Target, a phage tail assembly protein from Pseudomonadota (possibly a single domain of it): MNQTHSQQIIAGHITVQLRQATTFNGVLRDSLTLRAPLVRDIRNAQRLTSDETEREMQLFASLAEVSVAELEGMAWRDYRRLQEAYFRLAADDDTGAGPTAPIAATAG

Starting design, a 78-residue minibinder: SREELEREIAEAAEELREFFERHGISPAFVEILAEANDRDVRNFKEYRELFLSEENYEEFKRLVRRFVRLVRRLRALQ

Folding the sequences together gives this model.
């Protein structure tokens, strides 16, 4: 049994602890949970704006079921942790990013 | 020389960090990429491709490629 980040990703969610509590949906929270993205989530984020930074916030807002305005209220270091956590989630085979190319050694 | 390679890595890391900051990307990814295997580097590039414009993605790839190559050259000296 692998007890690393793979278990969190297999559950289809990842939870990020916030060092500065932030209000989401009217509730002050010290964590934020993102679900694994669906193809629809990716396409919506890409269609909603051409602004590179806003695209990511649109995606995270969808995955966490919060607003972009609320994400903009996060401390920068918490947003950074969200990006880092999401990278692990999005790298899972569940994202559809590469089910046909599982060999990592060829990317050398 | 090891010292020259370390200097080049520092320069590449700084350029990459500045790019990340300009584009709203955590600078912590510089350290993450330094430790990443090829699969993780590829996954990071694919993720950022979703958001960056074509022009900015080409610059992103160039900066990541340079930094990763230098770090791996340094580790090969050990």
């Amino acid at each position: 049994m692998n007890q690393t980040h793979s278990q969190q990703i297999i559950a289809g969610h990842i939870t990020v602890q916030l060092r500065q509590a932030t209000t989401f949906n009217g509730v002050l929270r010290d964590s934020l949970t993102l679900r694994a993205p669906l193809v629809r989530d990716i396409r919506n984020a890409q269609r909603l704006t051409s602004d590179e930074t806003e695209r990511e916030m649109q995606l995270f807002a969808s995955l966490a079921e919060v607003s972009v305005a609320e994400l903009e209220g996060m401390a920068w270091r918490d947003y950074r942790r969200l990006q880092e956590a999401y990278f692990r989630l999005a790298a899972d085979d569940d994202t559809g990013a590469g089910p046909t190319a599982p060999i990592a050694a060829t990317a050398g | 020389s090891r010292e020259e390679l370390e200097r080049e890595i520092a320069e590449a890391a700084e350029e990459l960090r500045e790019f990340f900051e300009r584009h709203g990307i955590s600078p912590a990814f510089v350290e993450i990429l330094a430790e990443a295997n090829d699969r993780d580097v590829r996954n990071f590039k694919e993720y950022r491709e979703l958001f960056l414009s074509e022009e900015n993605y080409e610059e992103f790839k160039r900066l990541v490629r340079r930094f990763v190559r230098l770090v791996r050259r340094l580790r090969a000296l050990q």

The site was a largely helical face of the target. On one side, the binder's first loop and second helix lay against the target's Arg80, Gln83, Glu84 and Phe87. On the other, the binder's third helix and the residues just beyond it met the target's Ile42, Gln46, Glu52, Arg55 and Glu56. All the structures and binding effects described here were computed, not measured. Each step was made on the best design so far, the incumbent, and compared with it.

The first step was F44Y, in the binder's third helix, where Phe44 rested against the target's Phe87. The predicted verdict was a roughly equivalent binder, so the starting design stayed. Tyr44 made the same contact, and the added hydroxyl apparently neither found a useful partner nor got in the way.

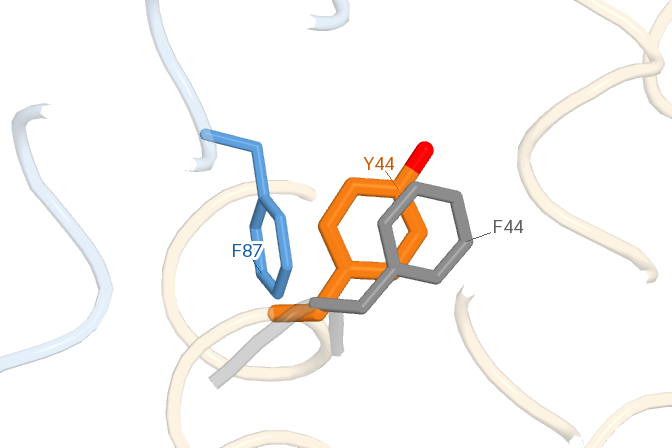
F44Y beside the target's Phe87, with the old side chain in gray, the new one in orange and target residues in blue. Each close-up shows one of several predicted models, with close polar atoms joined by dashes; only those that persist from model to model count as bonds in the text.

Next came I25D, in the first loop, where the binder's Ile25 only grazed the target's Gln83. Once this edit was made, the predicted interaction was badly undermined, and the complex could no longer be modelled with confidence. So marginal a contact does not explain the loss. The isoleucine may have helped hold the loop against the binder's own core, where a carboxylate would be costly to bury.

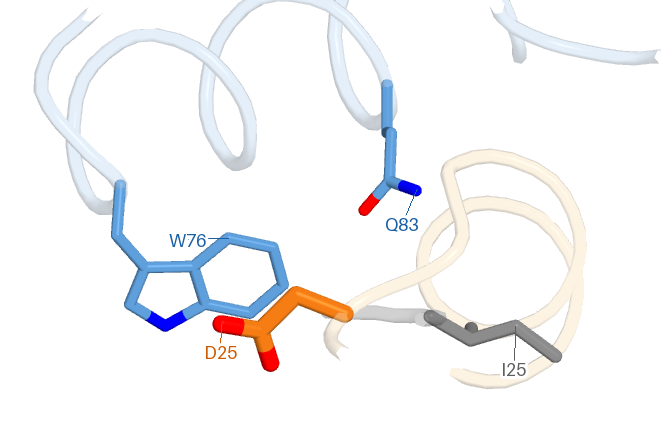
I25D laid onto the earlier design's pose, with the target's Trp76 and Gln83.

F29V changed a residue of the second helix whose ring lay across the target's Gln83, Glu84 and Phe87. Per the model, it probably lowered affinity a great deal, and no reliable pose emerged. Valine is much shorter and less comfortable in a helix, and it presumably left the space beside the target's Phe87 unfilled.

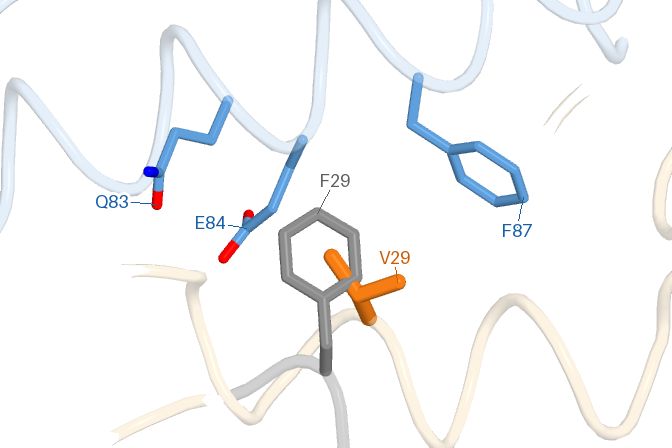
F29V with the target's Gln83, Glu84 and Phe87.

F29L replaced the same ring with a longer aliphatic side chain. What it produced was far weaker predicted binding, again with an uncertain pose. Leucine suits helices well, so poor helix formation could hardly account for both results. More likely, this patch needed the reach and flat face of phenylalanine, and hydrophobicity alone was not enough.

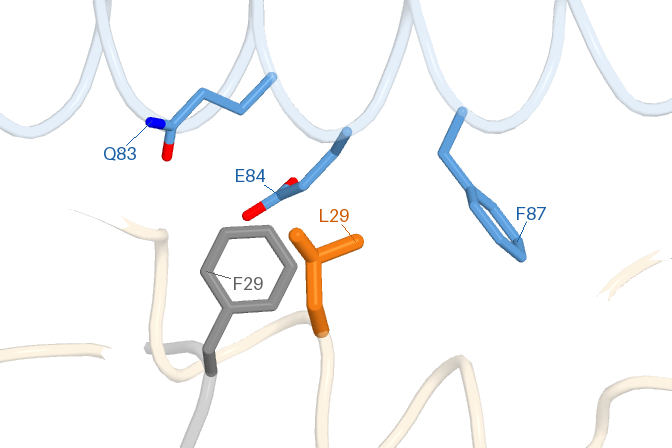
F29L with the target's Gln83, Glu84 and Phe87.

F51I was at the end of the third helix, where the binder's Phe51 leaned on the target's Arg55, Glu56 and Leu59. The calculation placed it above the incumbent, and it was carried forward. Ile51 kept the target's Arg55 and Glu56 but traded Leu59 for Glu52. Charged residues have nonpolar stems, and a compact aliphatic group may have nestled among these more easily than a rigid ring.

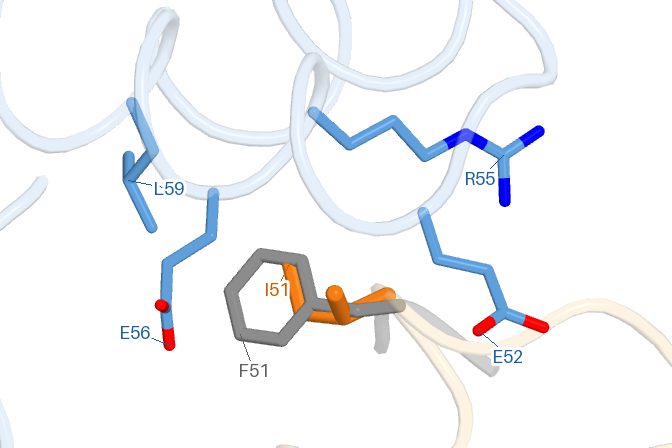
F51I with the target's Glu52, Arg55, Glu56 and Leu59.

I25S returned to the binder's Ile25, which in the new incumbent brushed the target's Trp76 and Gln83. This edit sharply lowered predicted affinity. Ser25 still skimmed Gln83, while the binder's Pro27 came into contact with the target's Arg80, and the backbone of the binder's Leu50 lost a hydrogen bond to the target's Arg55. Since neutral serine also fared badly, aspartate's charge was unlikely to be the whole story. Both results fitted a need for hydrophobic bulk to support the loop.

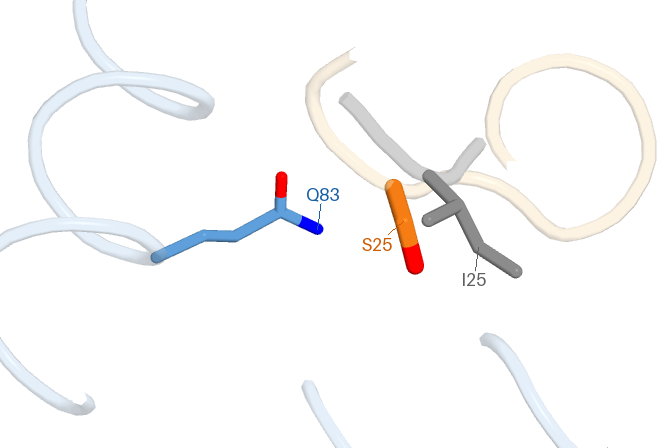
I25S beside the target's Gln83.

N56E was in the fourth helix, where the binder's Asn56 packed against the target's Glu52 and hydrogen-bonded to it. The predicted verdict was a severely impaired binder, with no dependable placement on the target. An asparagine amide can donate a hydrogen bond to a carboxylate. Glutamate probably removed that donor and set one negative charge against another.

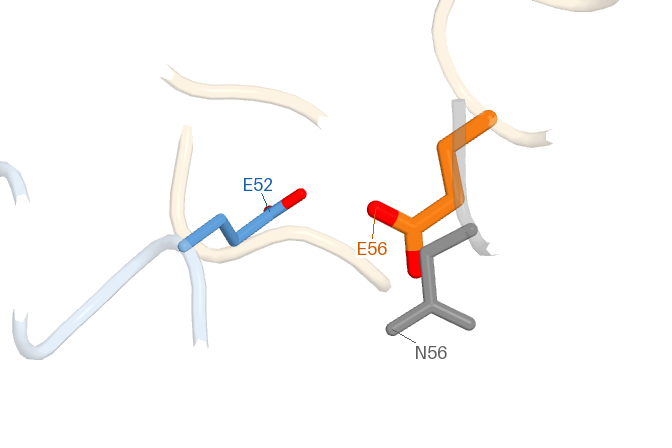
N56E beside the target's Glu52.

S26Y altered a busy position in the first loop. The binder's Ser26 sat against the target's Arg80 and Glu84, hydrogen-bonded to Glu84, and reached Gln83 with a backbone hydrogen bond. With the edit in place, the modelled interaction was greatly weakened and the pose became doubtful. Tyrosine retains a hydroxyl but holds it much farther from the backbone, and its ring probably could not fit where the loop approached the target so closely.

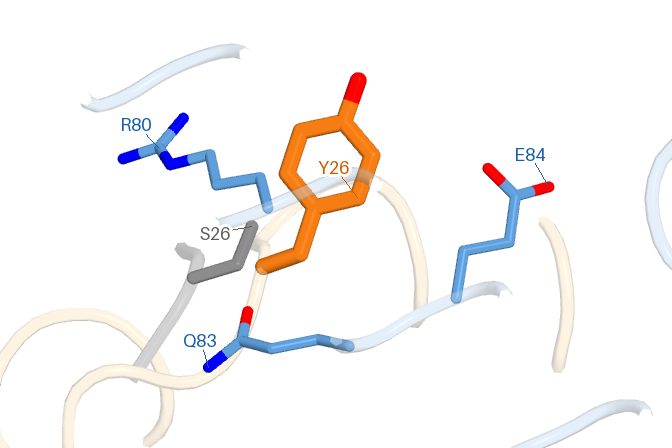
S26Y with the target's Arg80, Gln83 and Glu84.

The next step was P27Y+F44V. The binder's Pro27, at the start of the second helix, made only glancing contact with the target's Arg80, while Phe44 lay on the target's Phe87. According to the model, the pair probably cost a great deal of affinity, and it gave no trustworthy complex. Losing proline could have loosened the entry to the helix, and valine could have left a gap beside Phe87, but this step could not separate the two.

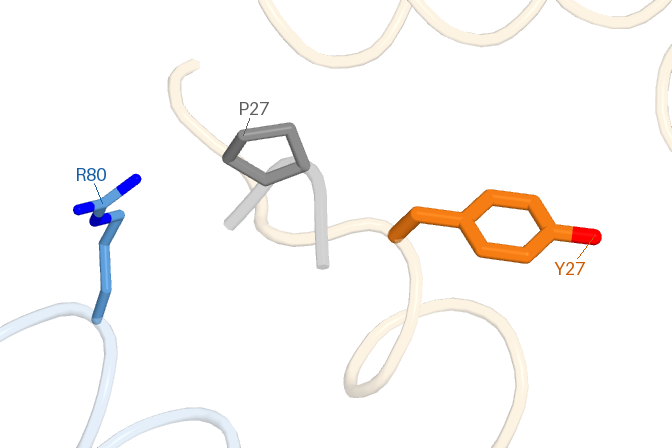
P27Y laid onto the earlier design's pose, beside the target's Arg80.

L50M was in the third helix, where the binder's Leu50 touched the target's Ile42 and its backbone hydrogen-bonded to Arg55. The result was essentially unaltered predicted binding, so leucine stayed. Met50 still met the target's Ile42, although the backbone bond went to Gln46 instead. A flexible hydrophobe of similar size seemed to serve equally well.

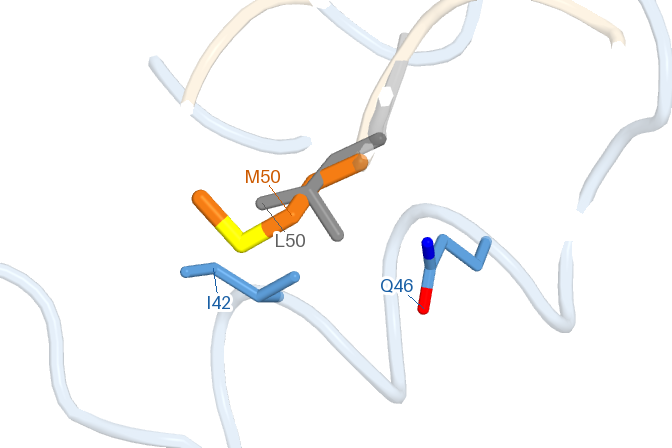
L50M with the target's Ile42 and Gln46.

G24A+I51L made an edit on each side of the site. The binder's Gly24, in the first loop, had a backbone hydrogen bond to the target's Gln83, and Ile51 lay against the target's Glu52, Arg55 and Glu56. The computed ranking put the pair about level with the incumbent, and neither edit was kept. Ala24 preserved the backbone bond and reached the target's Trp76, while Leu51 held Arg55 and Glu56 but let go of Glu52. Both edits may have been neutral, or a small gain may have offset a small loss.

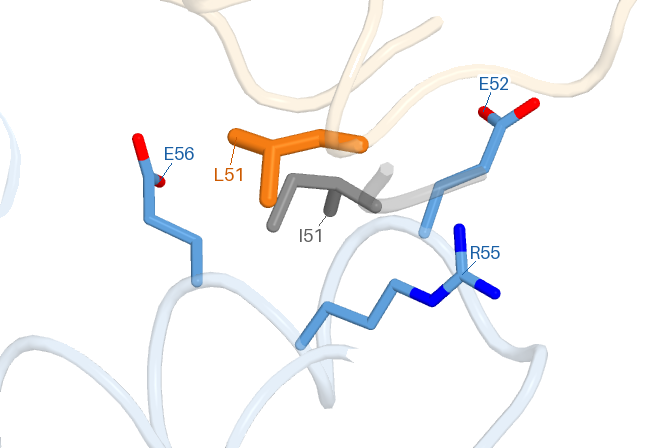
I51L with the target's Glu52, Arg55 and Glu56.

R48K exchanged one basic residue for another in the third helix, where the binder's Arg48 formed a salt bridge with the target's Glu56. It raised predicted affinity and joined F51I in the incumbent. Lys48 made the same salt bridge, so the contacts did not explain the gain. Its slimmer tip may simply have fitted more easily.

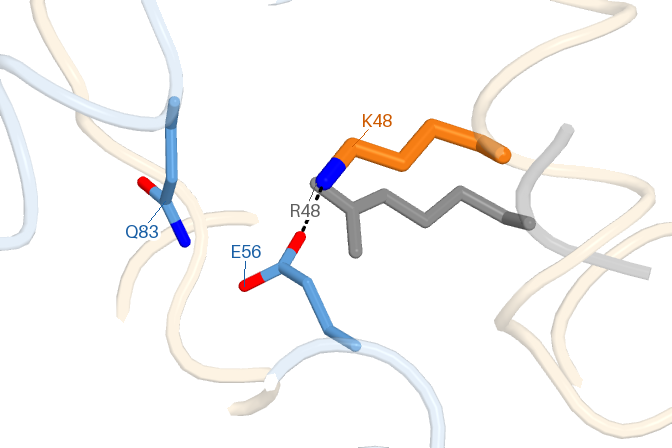
R48K with the target's Glu56 and Gln83.

Then came G24F+N43V. The binder's Gly24 offered only its backbone bond to the target's Gln83, and Asn43, in the third helix, touched the target's Ala91. The predicted verdict was an improved binder, and both edits were carried forward.

Phe24 kept the backbone bond and spread across the target's Thr53, Trp76 and Tyr79, while Val43 settled against the target's Phe87, Ala90, Ala91 and Asp94. Elsewhere, the binder's Ala28 met the target's Glu84, its Arg39 met Thr95, and its Arg42 formed a salt bridge with Asp94. The gain plausibly came from covering more nonpolar surface, with a ring beside the target's aromatics and a small hydrophobe beside its alanines. Neither edit was tried alone, so the credit belonged to the pair.

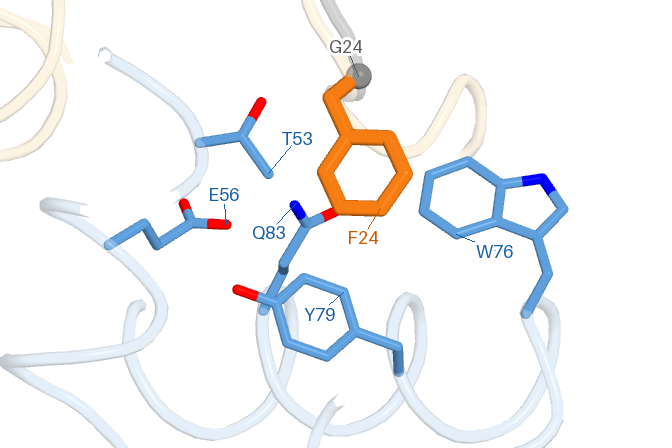
G24F with the target's Thr53, Glu56, Trp76, Tyr79 and Gln83.

F44V was now made by itself, with the binder's Phe44 still resting on the target's Phe87. The predicted interaction was roughly preserved, and the incumbent stood. Val44 still reached Phe87, although the binder's Phe24 lost the target's Thr53 and Tyr79, and its Tyr47 lost the target's Phe60. A ring at position 44 was evidently dispensable in this background. That cast suspicion on P27Y in the earlier pair, without settling the matter, because the incumbent had since changed and neighboring Val43 now also covered Phe87.

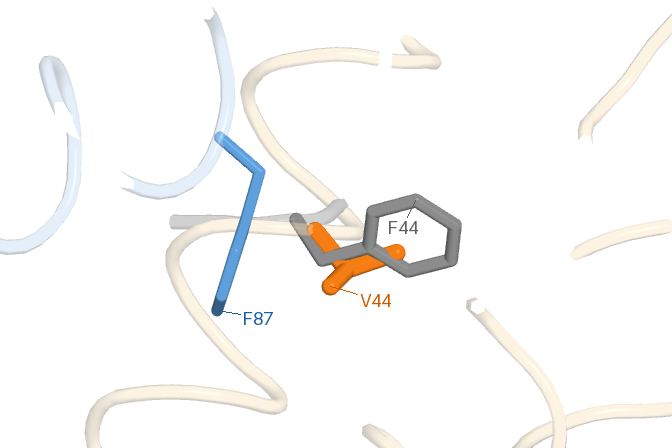
F44V beside the target's Phe87.

E35Q removed a charge from the second helix, where the binder's Glu35 had no persistent contact with the target. Per the model, it probably left affinity about where it was, and it was not adopted. Gln35 found no lasting partner either, as might be expected away from the interface. The binder's Glu46 came close to the target's like-charged Asp94, with no evident net penalty.

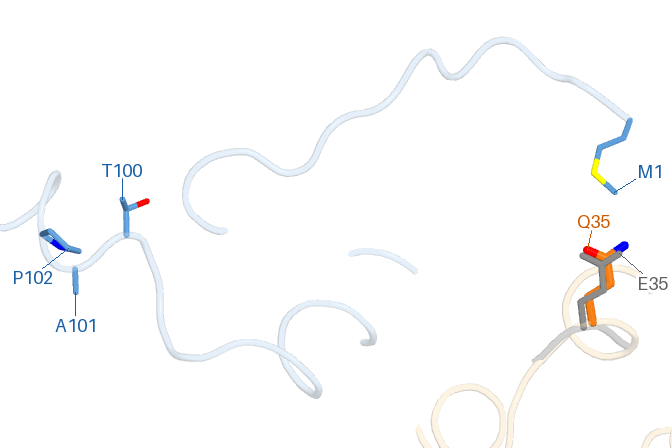
E35Q with the target's Met1, Thr100, Ala101 and Pro102.

F44D+L50K put two charges into the third helix, replacing the binder's Phe44, against the target's Phe87, and Leu50, against the target's Ile42 with its backbone bonded to Arg55. What this produced was much weaker predicted binding and no convincing pose. Each position had accepted another largely hydrophobic residue, so the likely cost was pressing charged groups onto nonpolar partners. Either edit, or both, could have been responsible.

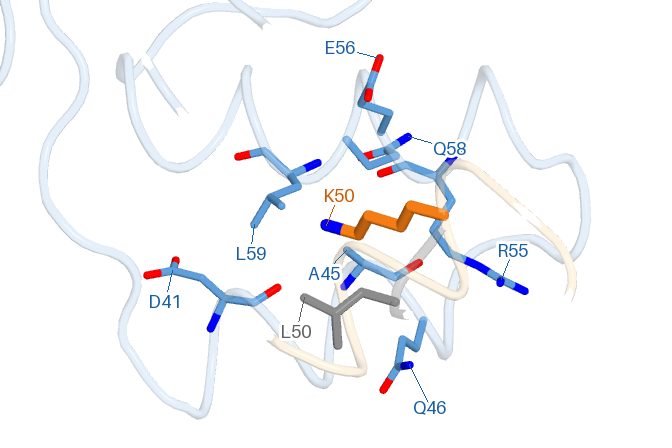
L50K laid onto the earlier design's pose, with nearby target residues including Gln46, Arg55, Glu56 and Leu59.

The best design overall was therefore the one carrying G24F+N43V+R48K+F51I. It was predicted to bind far better than the starting design, and its interface was modelled with confidence.

Final design: SREELEREIAEAAEELREFFERHFISPAFVEILAEANDRDVRVFKEYKELILSEENYEEFKRLVRRFVRLVRRLRALQ

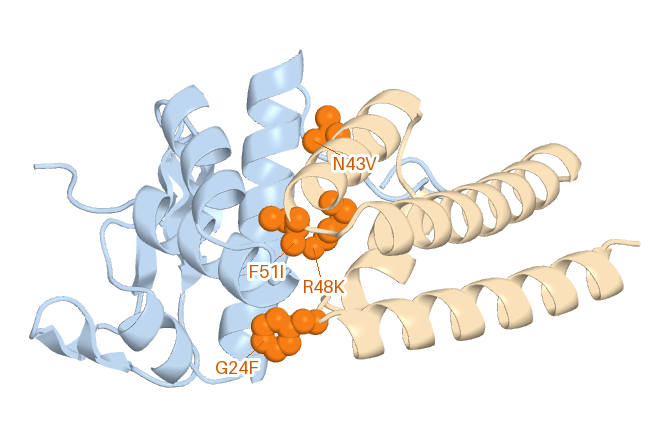
The whole final complex, with the target in pale blue, the binder in pale orange and the side chains that differ from the start as orange spheres.

Taken together, the predictions favored a binder that covered the target's Phe87 and the nonpolar surface around it. That meant phenylalanine at binder position 29, where smaller aliphatics would not do, and the pairing of Val43 with Phe24, the latter reaching the target's Trp76 and Tyr79. Position 44 was more forgiving, taking phenylalanine, tyrosine or, in the later background, valine. In the first loop, the predictions favored a small Ser26 bonded to the target's Gln83 and Glu84, and a hydrophobic Ile25 despite its slight contact.

On the other side, the target's Glu52 was best served by hydrogen-bond donors, supplied by the binder's His23, Ser53 and Asn56, though only the last was varied. The target's Glu56 paired with the binder's Tyr47 and a positive charge at 48, where lysine was preferred to arginine. Leucine or methionine suited binder position 50, and a compact aliphatic such as isoleucine suited 51. The things to avoid, by these predictions, were an acid facing the target's Glu52, bulk at 26, small polar residues at 25, charges at 44 and 50 together and, more tentatively, replacing the binder's Pro27.